# Side-chain replacements in a minibinder against a LexA family protein

A phenylalanine in a helical stretch of the target offered an aromatic ring to the binder, at a site otherwise built largely from strands and loops. The target was a LexA family protein from Enterobacteriaceae, and the partner was a 64-residue minibinder. All structures and binding effects described here were computed, and none was measured in a laboratory.

Target sequence: AEFEGKLVTNMRRVPVISWVQAGQFTECRAAEVFSEVDKWVDTSLKIGDNSFALEVKGDSMTNPNGLPTIPEGATVIVDPDAEPRHGKIVIARLDGTNEATVKKLVIDGPQKFLVPLNPRYPNIPINGNCLIIGVVKGVHYEL

Starting binder sequence: MSLREIKERTKEEVGKYLEGSQRRWFERQVDRVFELLDPEDGPRQYLFLMREFGKIALRRALER

Predicted structure:
Amino acid sequence: AEFEGKLVTNMRRVPVISWVQAGQFTECRAAEVFSEVDKWVDTSLKIGDNSFALEVKGDSMTNPNGLPTIPEGATVIVDPDAEPRHGKIVIARLDGTNEATVKKLVIDGPQKFLVPLNPRYPNIPINGNCLIIGVVKGVHYEL
Amino acid sequence: MSLREIKERTKEEVGKYLEGSQRRWFERQVDRVFELLDPEDGPRQYLFLMREFGKIALRRALER
Repeated sequence: AEFEGKLVTNMRRVPVISWVQAGQFTECRAAEVFSEVDKWVDTSLKIGDNSFALEVKGDSMTNPNGLPTIPEGATVIVDPDAEPRHGKIVIARLDGTNEATVKKLVIDGPQKFLVPLNPRYPNIPINGNCLIIGVVKGVHYEL
Repeated sequence: MSLREIKERTKEEVGKYLEGSQRRWFERQVDRVFELLDPEDGPRQYLFLMREFGKIALRRALER
């Protein structure tokens, strides 16, 4: 591969979608629906073809005690094909809601939680009450 | 009917109404439910998954 080919193949474009669209991920028809999106972000992350981006609202993932932190206005890159494991930041939709949320997945023996990085917000027990949409693979923030 | 048979039939009977990456994603979610085999949360997670994808499958079956 020539120099130009390597540069092109190192970058991926992912569509920026809404939190409602993320929450309704199960109803996505095809990748072409995402191609109608007006906003895209480029990333060099190794991610699956079905990856997308979300712009963070609110401060539930703003960690006053250090890292990791995901401040309001950051863009998260989400891979729905990545395996959700303890300690990963995930996109999930709770039963009875229509918008996705971003939280840390915590597994402690038989107990599982969705944990905001901001301790002012409550942990949410997982007990068959949510769908894990995908795993956050990266956070982009522009000043 | 064994758990393995239930898993495979779920993937086939619902999955046949799903396409491409949606089907693959669904099948992986089914696999996760049966791999964990949590006696309290497993059935709830299974029913939640069926509710989400079952409505899609029914809609598409009616369109056929």

Initially, binder W25 on helix 2 lay against that phenylalanine, F25, and against target T26, P80, L131 and I133. On helix 3, binder F48 rested on target D95 and N129 to L131. Each round was compared with the baseline, the best design up to that point.

## Round 1. I56→L

Predicted binding was essentially unchanged by I56→L. On helix 3, isoleucine had rested against target E27, whereas leucine only grazed T26 and E27, and binder E52 now lay near the like charge of E27. The exchange preserved size and hydrophobicity, and it was not retained.

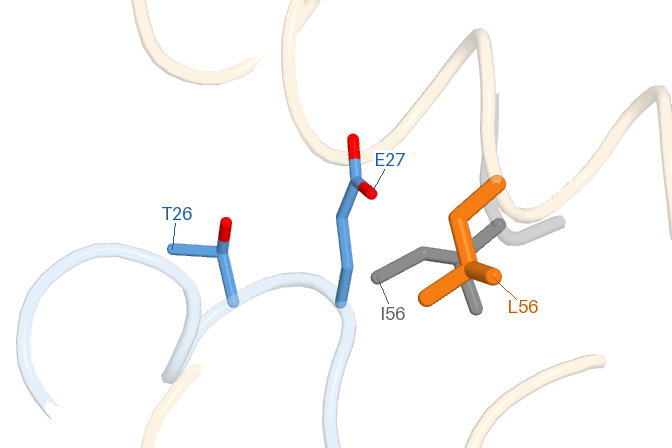
I56→L beside target T26 and E27, with the old side chain gray, the new one orange and target residues blue. Each close-up shows one of several predicted models, with close polar atoms joined by dashes; only those that persist from model to model count as bonds in the text.

## Round 2. V33→N

With V33→N, predicted binding was much stronger. Valine on helix 2 had made no lasting target contact. Asparagine lay against target L131 and I132 and hydrogen-bonded to the I132 backbone. An amide can pair with exposed strand backbone as valine cannot, which probably contributed to the gain. Binder L36 also reached target I126, while binder R32 traded its salt bridge with target E83 for a bond to the D81 backbone. This design became the baseline.

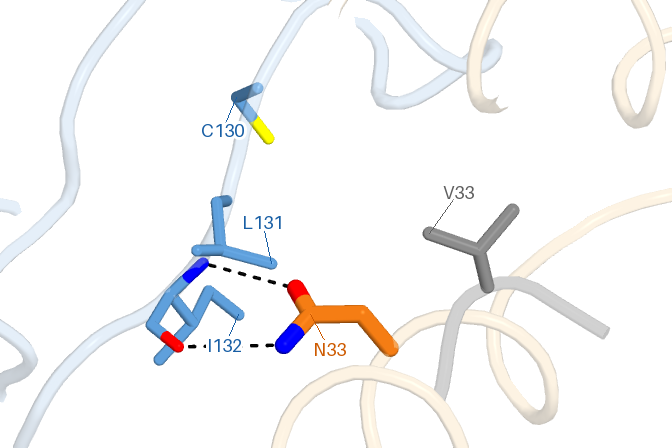
V33→N near target C130, L131 and I132, with the old binder superimposed on the new pose.

## Round 3. L18→R

The predicted effect of L18→R was strongly negative. Neither residue at this loop position held a target contact, so any influence was presumably indirect. Binder W25 lost its contact with target I133 and its bond to the P80 backbone, gaining a bond to D81. Leucine was kept.

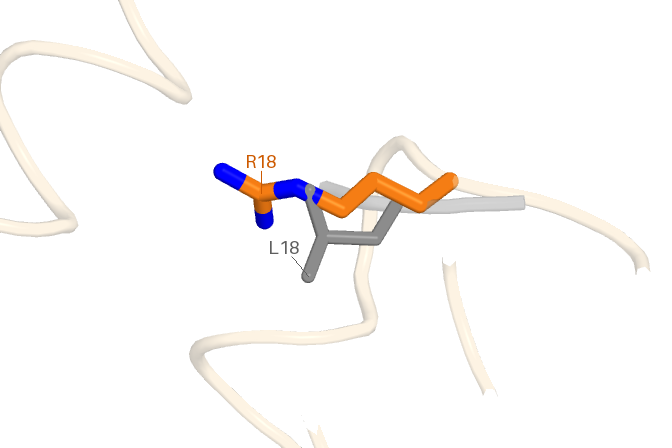
L18→R, with the old binder superimposed on the new pose and no target residue near enough to draw.

## Round 4. D41→E

D41→E came out far behind in the prediction and was discarded. Aspartate on helix 3 had rested against target N127, but glutamate found no stable partner. The pose shifted, and binder W25 no longer packed on target P80 or I133. Since the charge was preserved, the extra methylene seemed to be the difficulty.

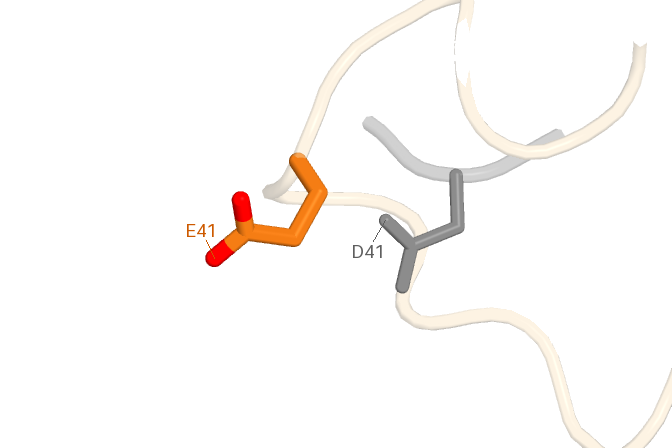
D41→E, with the old binder superimposed on the new pose and no target residue within drawing range.

## Round 5. K55→L

Predicted binding was sharply reduced by K55→L, and the variant could not be placed reliably on the target. In the baseline, this helix 3 lysine had no persistent target contact, so the contacts did not explain the result. The replacement was dropped.

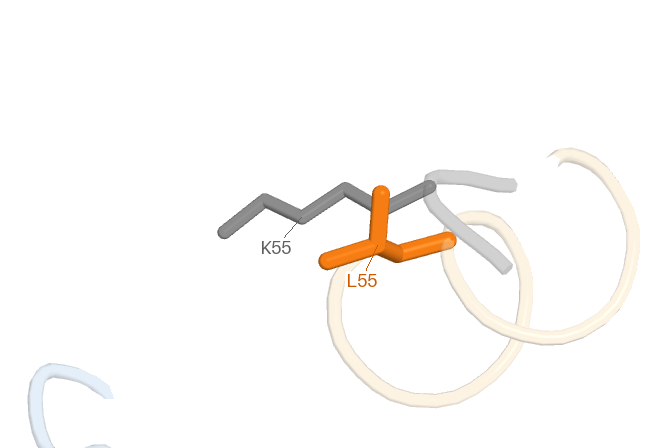
K55→L overlaid on the earlier pose, with no target residue close enough to show.

## Round 6. L47→E + K55→L + I56→L

L47→E + K55→L + I56→L left predicted binding about the same. On helix 3, positions 47 and 55 remained without steady partners, while L56 settled against target T26. Binder L49 gained target F25, and binder F48 lost target L94. Leucine at 55 was thus tolerated in this company, although neither companion could be credited alone. The baseline stood.

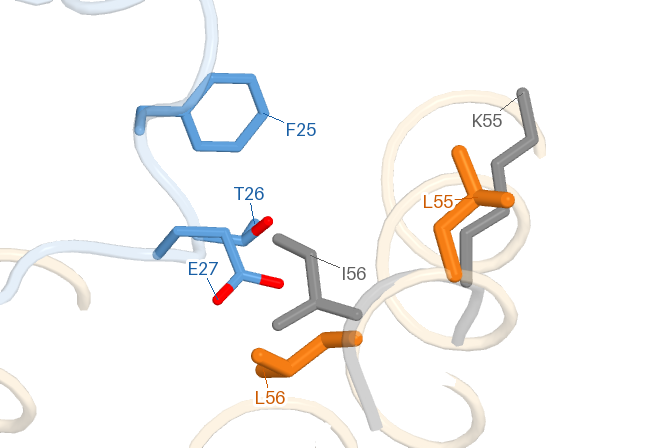
I56→L and K55→L near target F25, T26 and E27.

## Round 7. Q29→N + K55→L + I56→L

The variant Q29→N + K55→L + I56→L was predicted to bind much worse and was rejected. No dependable pose emerged. Binder Q29 on helix 2 had lightly touched target P80, L131 and I132, and a shorter amide might not reach them. However, L47→E was absent and K55→L had already fared poorly alone, so the cause remained open.

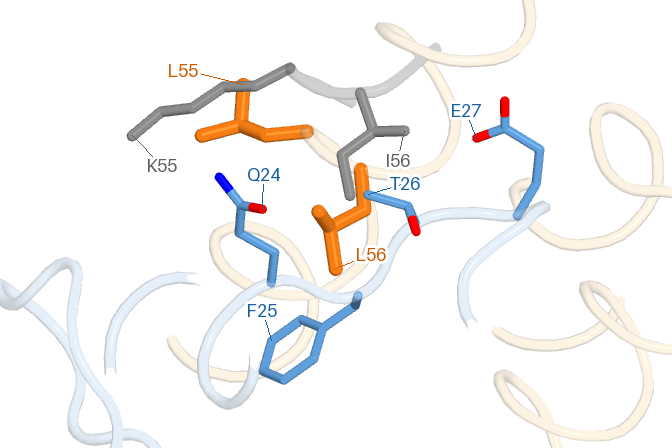
I56→L and K55→L overlaid on the earlier pose, near target Q24, F25, T26 and E27.

## Round 8. Q29→V + N33→A + F48→W

For Q29→V + N33→A + F48→W, predicted binding was far weaker, and the arrangement of the complex was uncertain. Valine removed the amide at 29, and alanine could not form the side-chain bond to target I132. Tryptophan enlarged a ring that had fitted against target R93, L94, D95, N129 and C130. Any of these could have mattered, and none was kept.

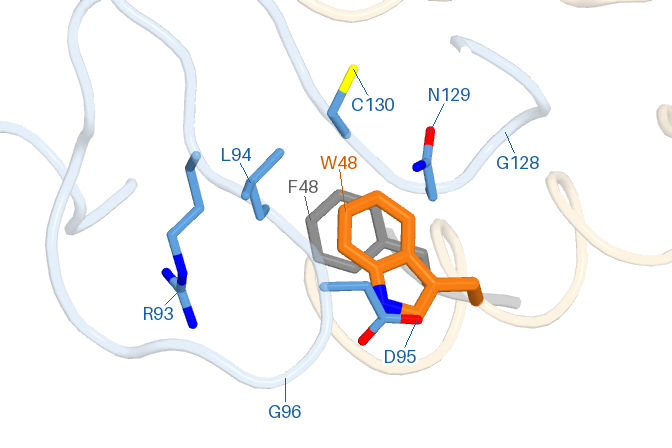
F48→W overlaid on the earlier pose, among target R93 to G96 and G128 to C130.

## Round 9. L37→E

L37→E had a large negative predicted effect, leaving no trustworthy pose. Leucine, in the loop between helices 2 and 3, had packed against target N127. Glutamate may have been a poor substitute because it put a charge at that contact, near the binder's acidic D38 and D41. Leucine stayed.

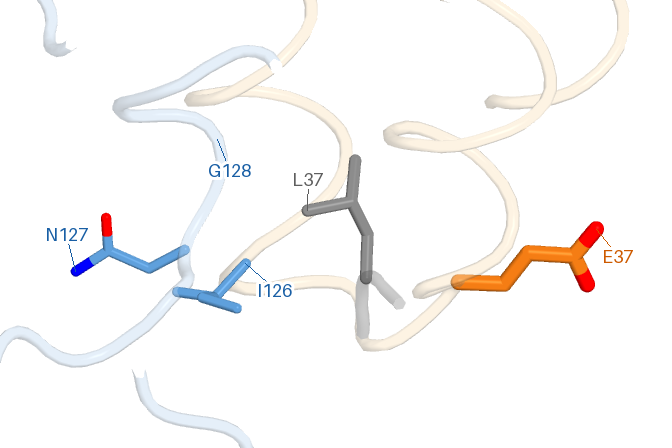
L37→E overlaid on the earlier pose beside target I126, N127 and G128.

## Round 10. R44→Y + E52→M + F53→G

R44→Y + E52→M + F53→G came out ahead in the prediction and became the baseline. All three lay on helix 3. Arginine had hydrogen-bonded to target N127 and packed along N127 to N129, whereas tyrosine merely brushed N127 and G128. Glutamate had formed a salt bridge with target R93 but sat near the like charge of D95. Methionine instead lay against target T26, E27 and L131. Position 53 had no steady contact before or after.

Binder F48 also gained target L131, and binder R60 came against target R29. Replacing a charge in mixed surroundings with flexible nonpolar packing was a plausible source of the gain, but no variant separated the three replacements.

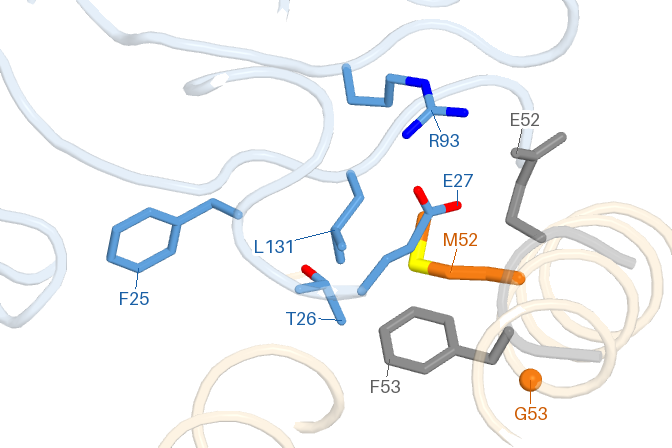
E52→M and F53→G near target F25, T26, E27, R93 and L131.

## Round 11. F48→H

Predicted binding was greatly reduced with F48→H, and no convincing complex was obtained. Phenylalanine had spanned target R93 to D95 and N129 to L131. Histidine is smaller and more polar, and probably covered this surface less well. Together with the tryptophan variant, this suggested that aromaticity alone was insufficient. Phenylalanine was retained.

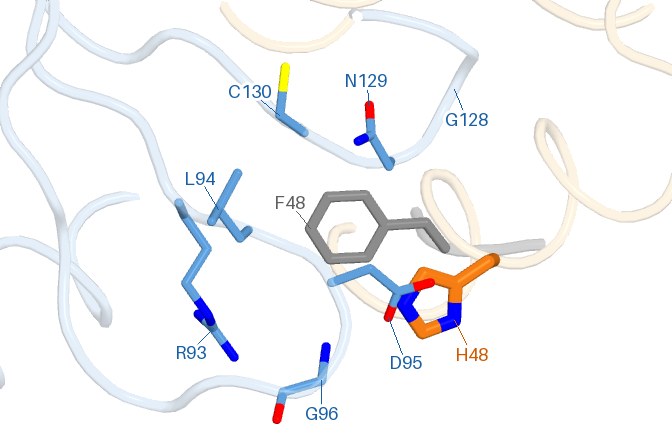
F48→H overlaid on the earlier pose, among target R93 to G96 and G128 to C130.

## Round 12. R60→Y

R60→Y was predicted to bind far worse, with its placement unresolved. Arginine, late in helix 3, had packed against target R29 despite their shared charge. Arginines can stack their flat guanidinium groups, and such an arrangement may have been lost. Removing the apparent repulsion brought no predicted benefit, and R60 remained.

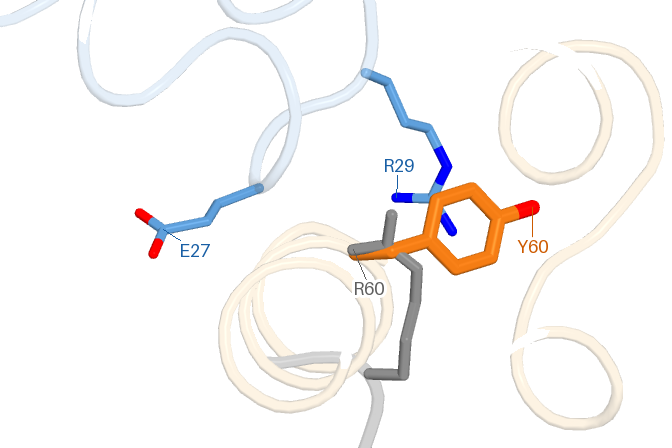
R60→Y overlaid on the earlier pose near target E27 and R29.

## Round 13. Q22→E + Y44→T + R60→D

The predicted effect of Q22→E + Y44→T + R60→D was heavily negative, and the pose could not be trusted. Glutamine on helix 2 had hydrogen-bonded to the backbone of target T26 and C28, and glutamate lacks its side-chain donor. Threonine shortened a residue with little contact, while aspartate offered an opposite charge to target R29. Their separate effects were unknown, and all were discarded.

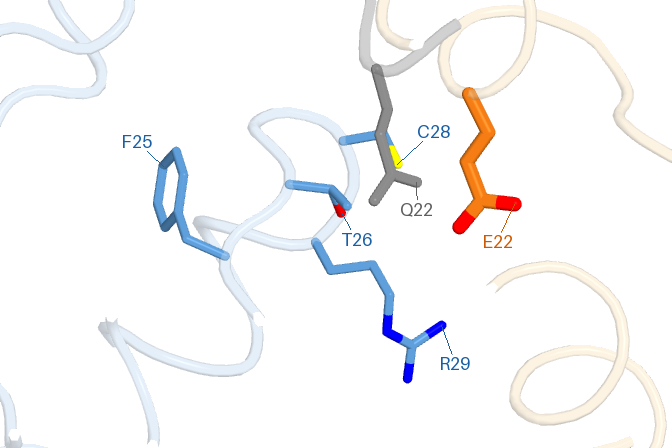
Q22→E near target F25, T26, C28 and R29.

## Round 14. L36→M

With L36→M, predicted binding was weaker. Leucine on helix 2 had packed against target I107 and I126, whereas methionine met L105 and I132. Binder N33 lost its packing on target I132, and binder L37 lost target N127. The longer, unbranched chain appeared to disturb its neighbours, and it was not adopted.

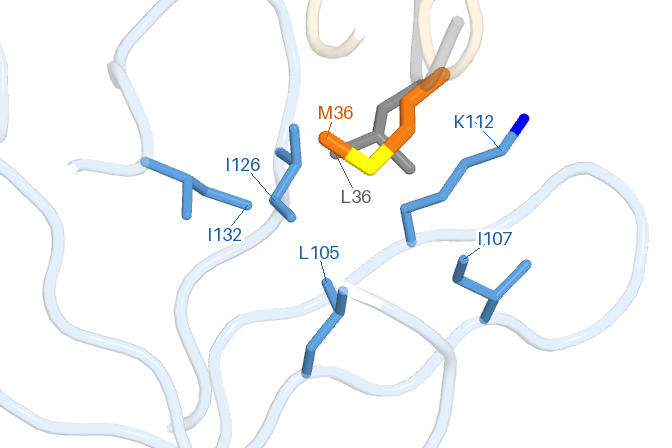
L36→M among target L105, I107, K112, I126 and I132.

## Round 15. N33→L

N33→L fell far behind in the prediction and yielded no credible pose. Leucine resembles asparagine in size but cannot hydrogen-bond through its side chain to the target I132 backbone. Like the valine and alanine variants, it pointed to a need for that polar bond, even between hydrophobic target residues. Asparagine was kept.

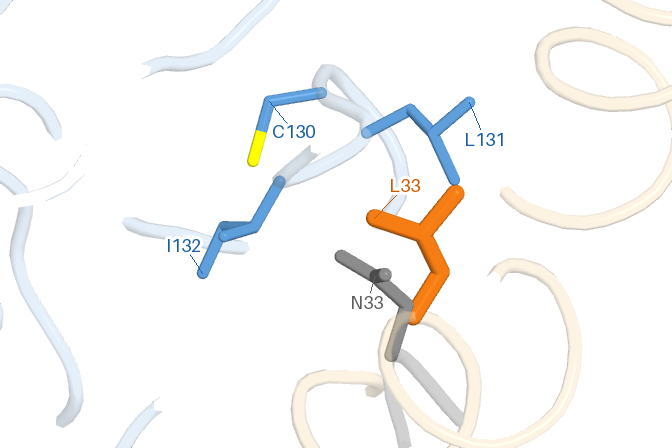
N33→L overlaid on the earlier pose beside target C130, L131 and I132.

## Round 16. R59→K

Predicted binding was practically unchanged after R59→K. Arginine on helix 3 had only skimmed target E27, C28 and E32, while lysine formed a salt bridge with E32. An ion pair at the rim competes with water, which may explain its negligible effect. The baseline was left as it was.

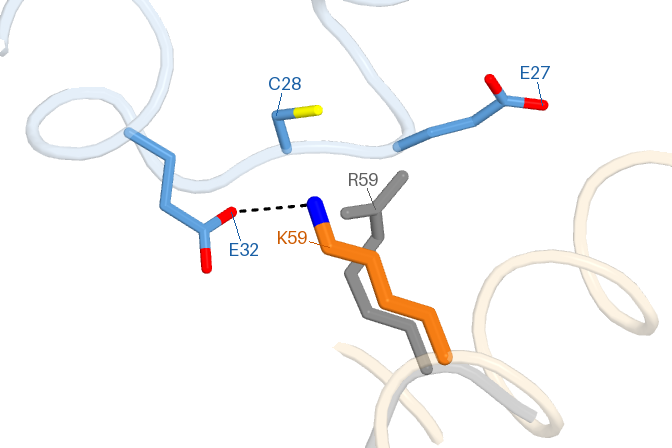
R59→K near target E27, C28 and E32.

## Round 17. R60→P

R60→P made predicted binding much weaker, with no well-defined complex, and was rejected. Proline removed the side chain that had lain against target R29 and could also have distorted helix 3. Because tyrosine had also fared badly alone, loss of the arginine itself was the simpler inference.

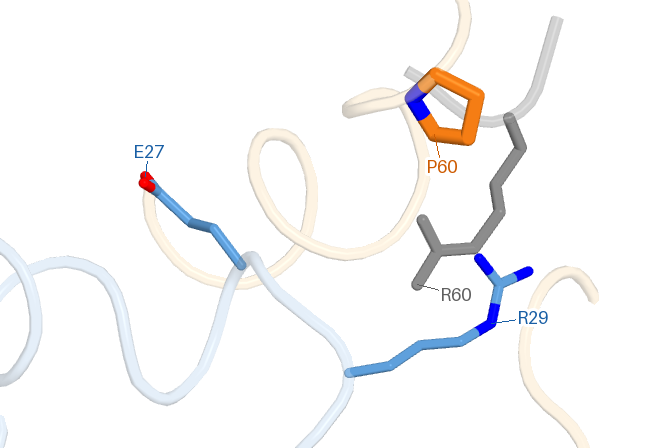
R60→P overlaid on the earlier pose near target E27 and R29.

## The resulting design

The best design carried V33→N + R44→Y + E52→M + F53→G. It was predicted to bind much better than the starting binder, and its interface was modelled with confidence.

Final binder sequence: MSLREIKERTKEEVGKYLEGSQRRWFERQVDRNFELLDPEDGPYQYLFLMRMGGKIALRRALER

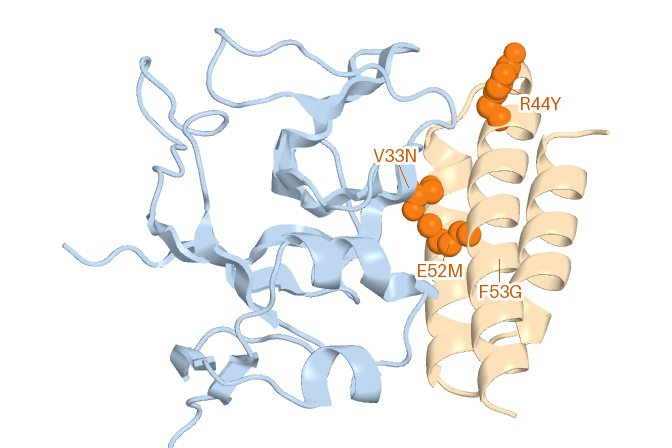
The whole final complex, with the target pale blue, the binder pale orange and side chains that differ from the start as orange spheres.

## What the target favored

The predictions favored an interface centred on the target strand from C130 to I133. The clearest preference was for asparagine at binder position 33, bonded to the target I132 backbone, and for phenylalanine at 48, spanning target R93 to D95 and N129 to L131. Binder W25 covered target F25, P80 and I133, while binder Q45 and Q22 bonded to the backbone of target C130 and of T26 and C28, respectively. None of these last three was tested alone.

Around this core, the predictions favored binder leucines at 36, against target I107 and I126, and at 37, against target N127. They also favored the short aspartate at 41 and arginine at 60, despite the neighbouring target R29. Methionine at binder position 52 appeared suitable, although its support came only from a combined replacement. Positions 56 and 59 tolerated conservative exchanges.

The predictions argued against a nonpolar residue at binder position 33, a polar ring at 48, a negative charge at 37 and longer side chains at 36 or 41. They also cautioned against treating residues without target contacts, such as binder L18 and K55, as free to change.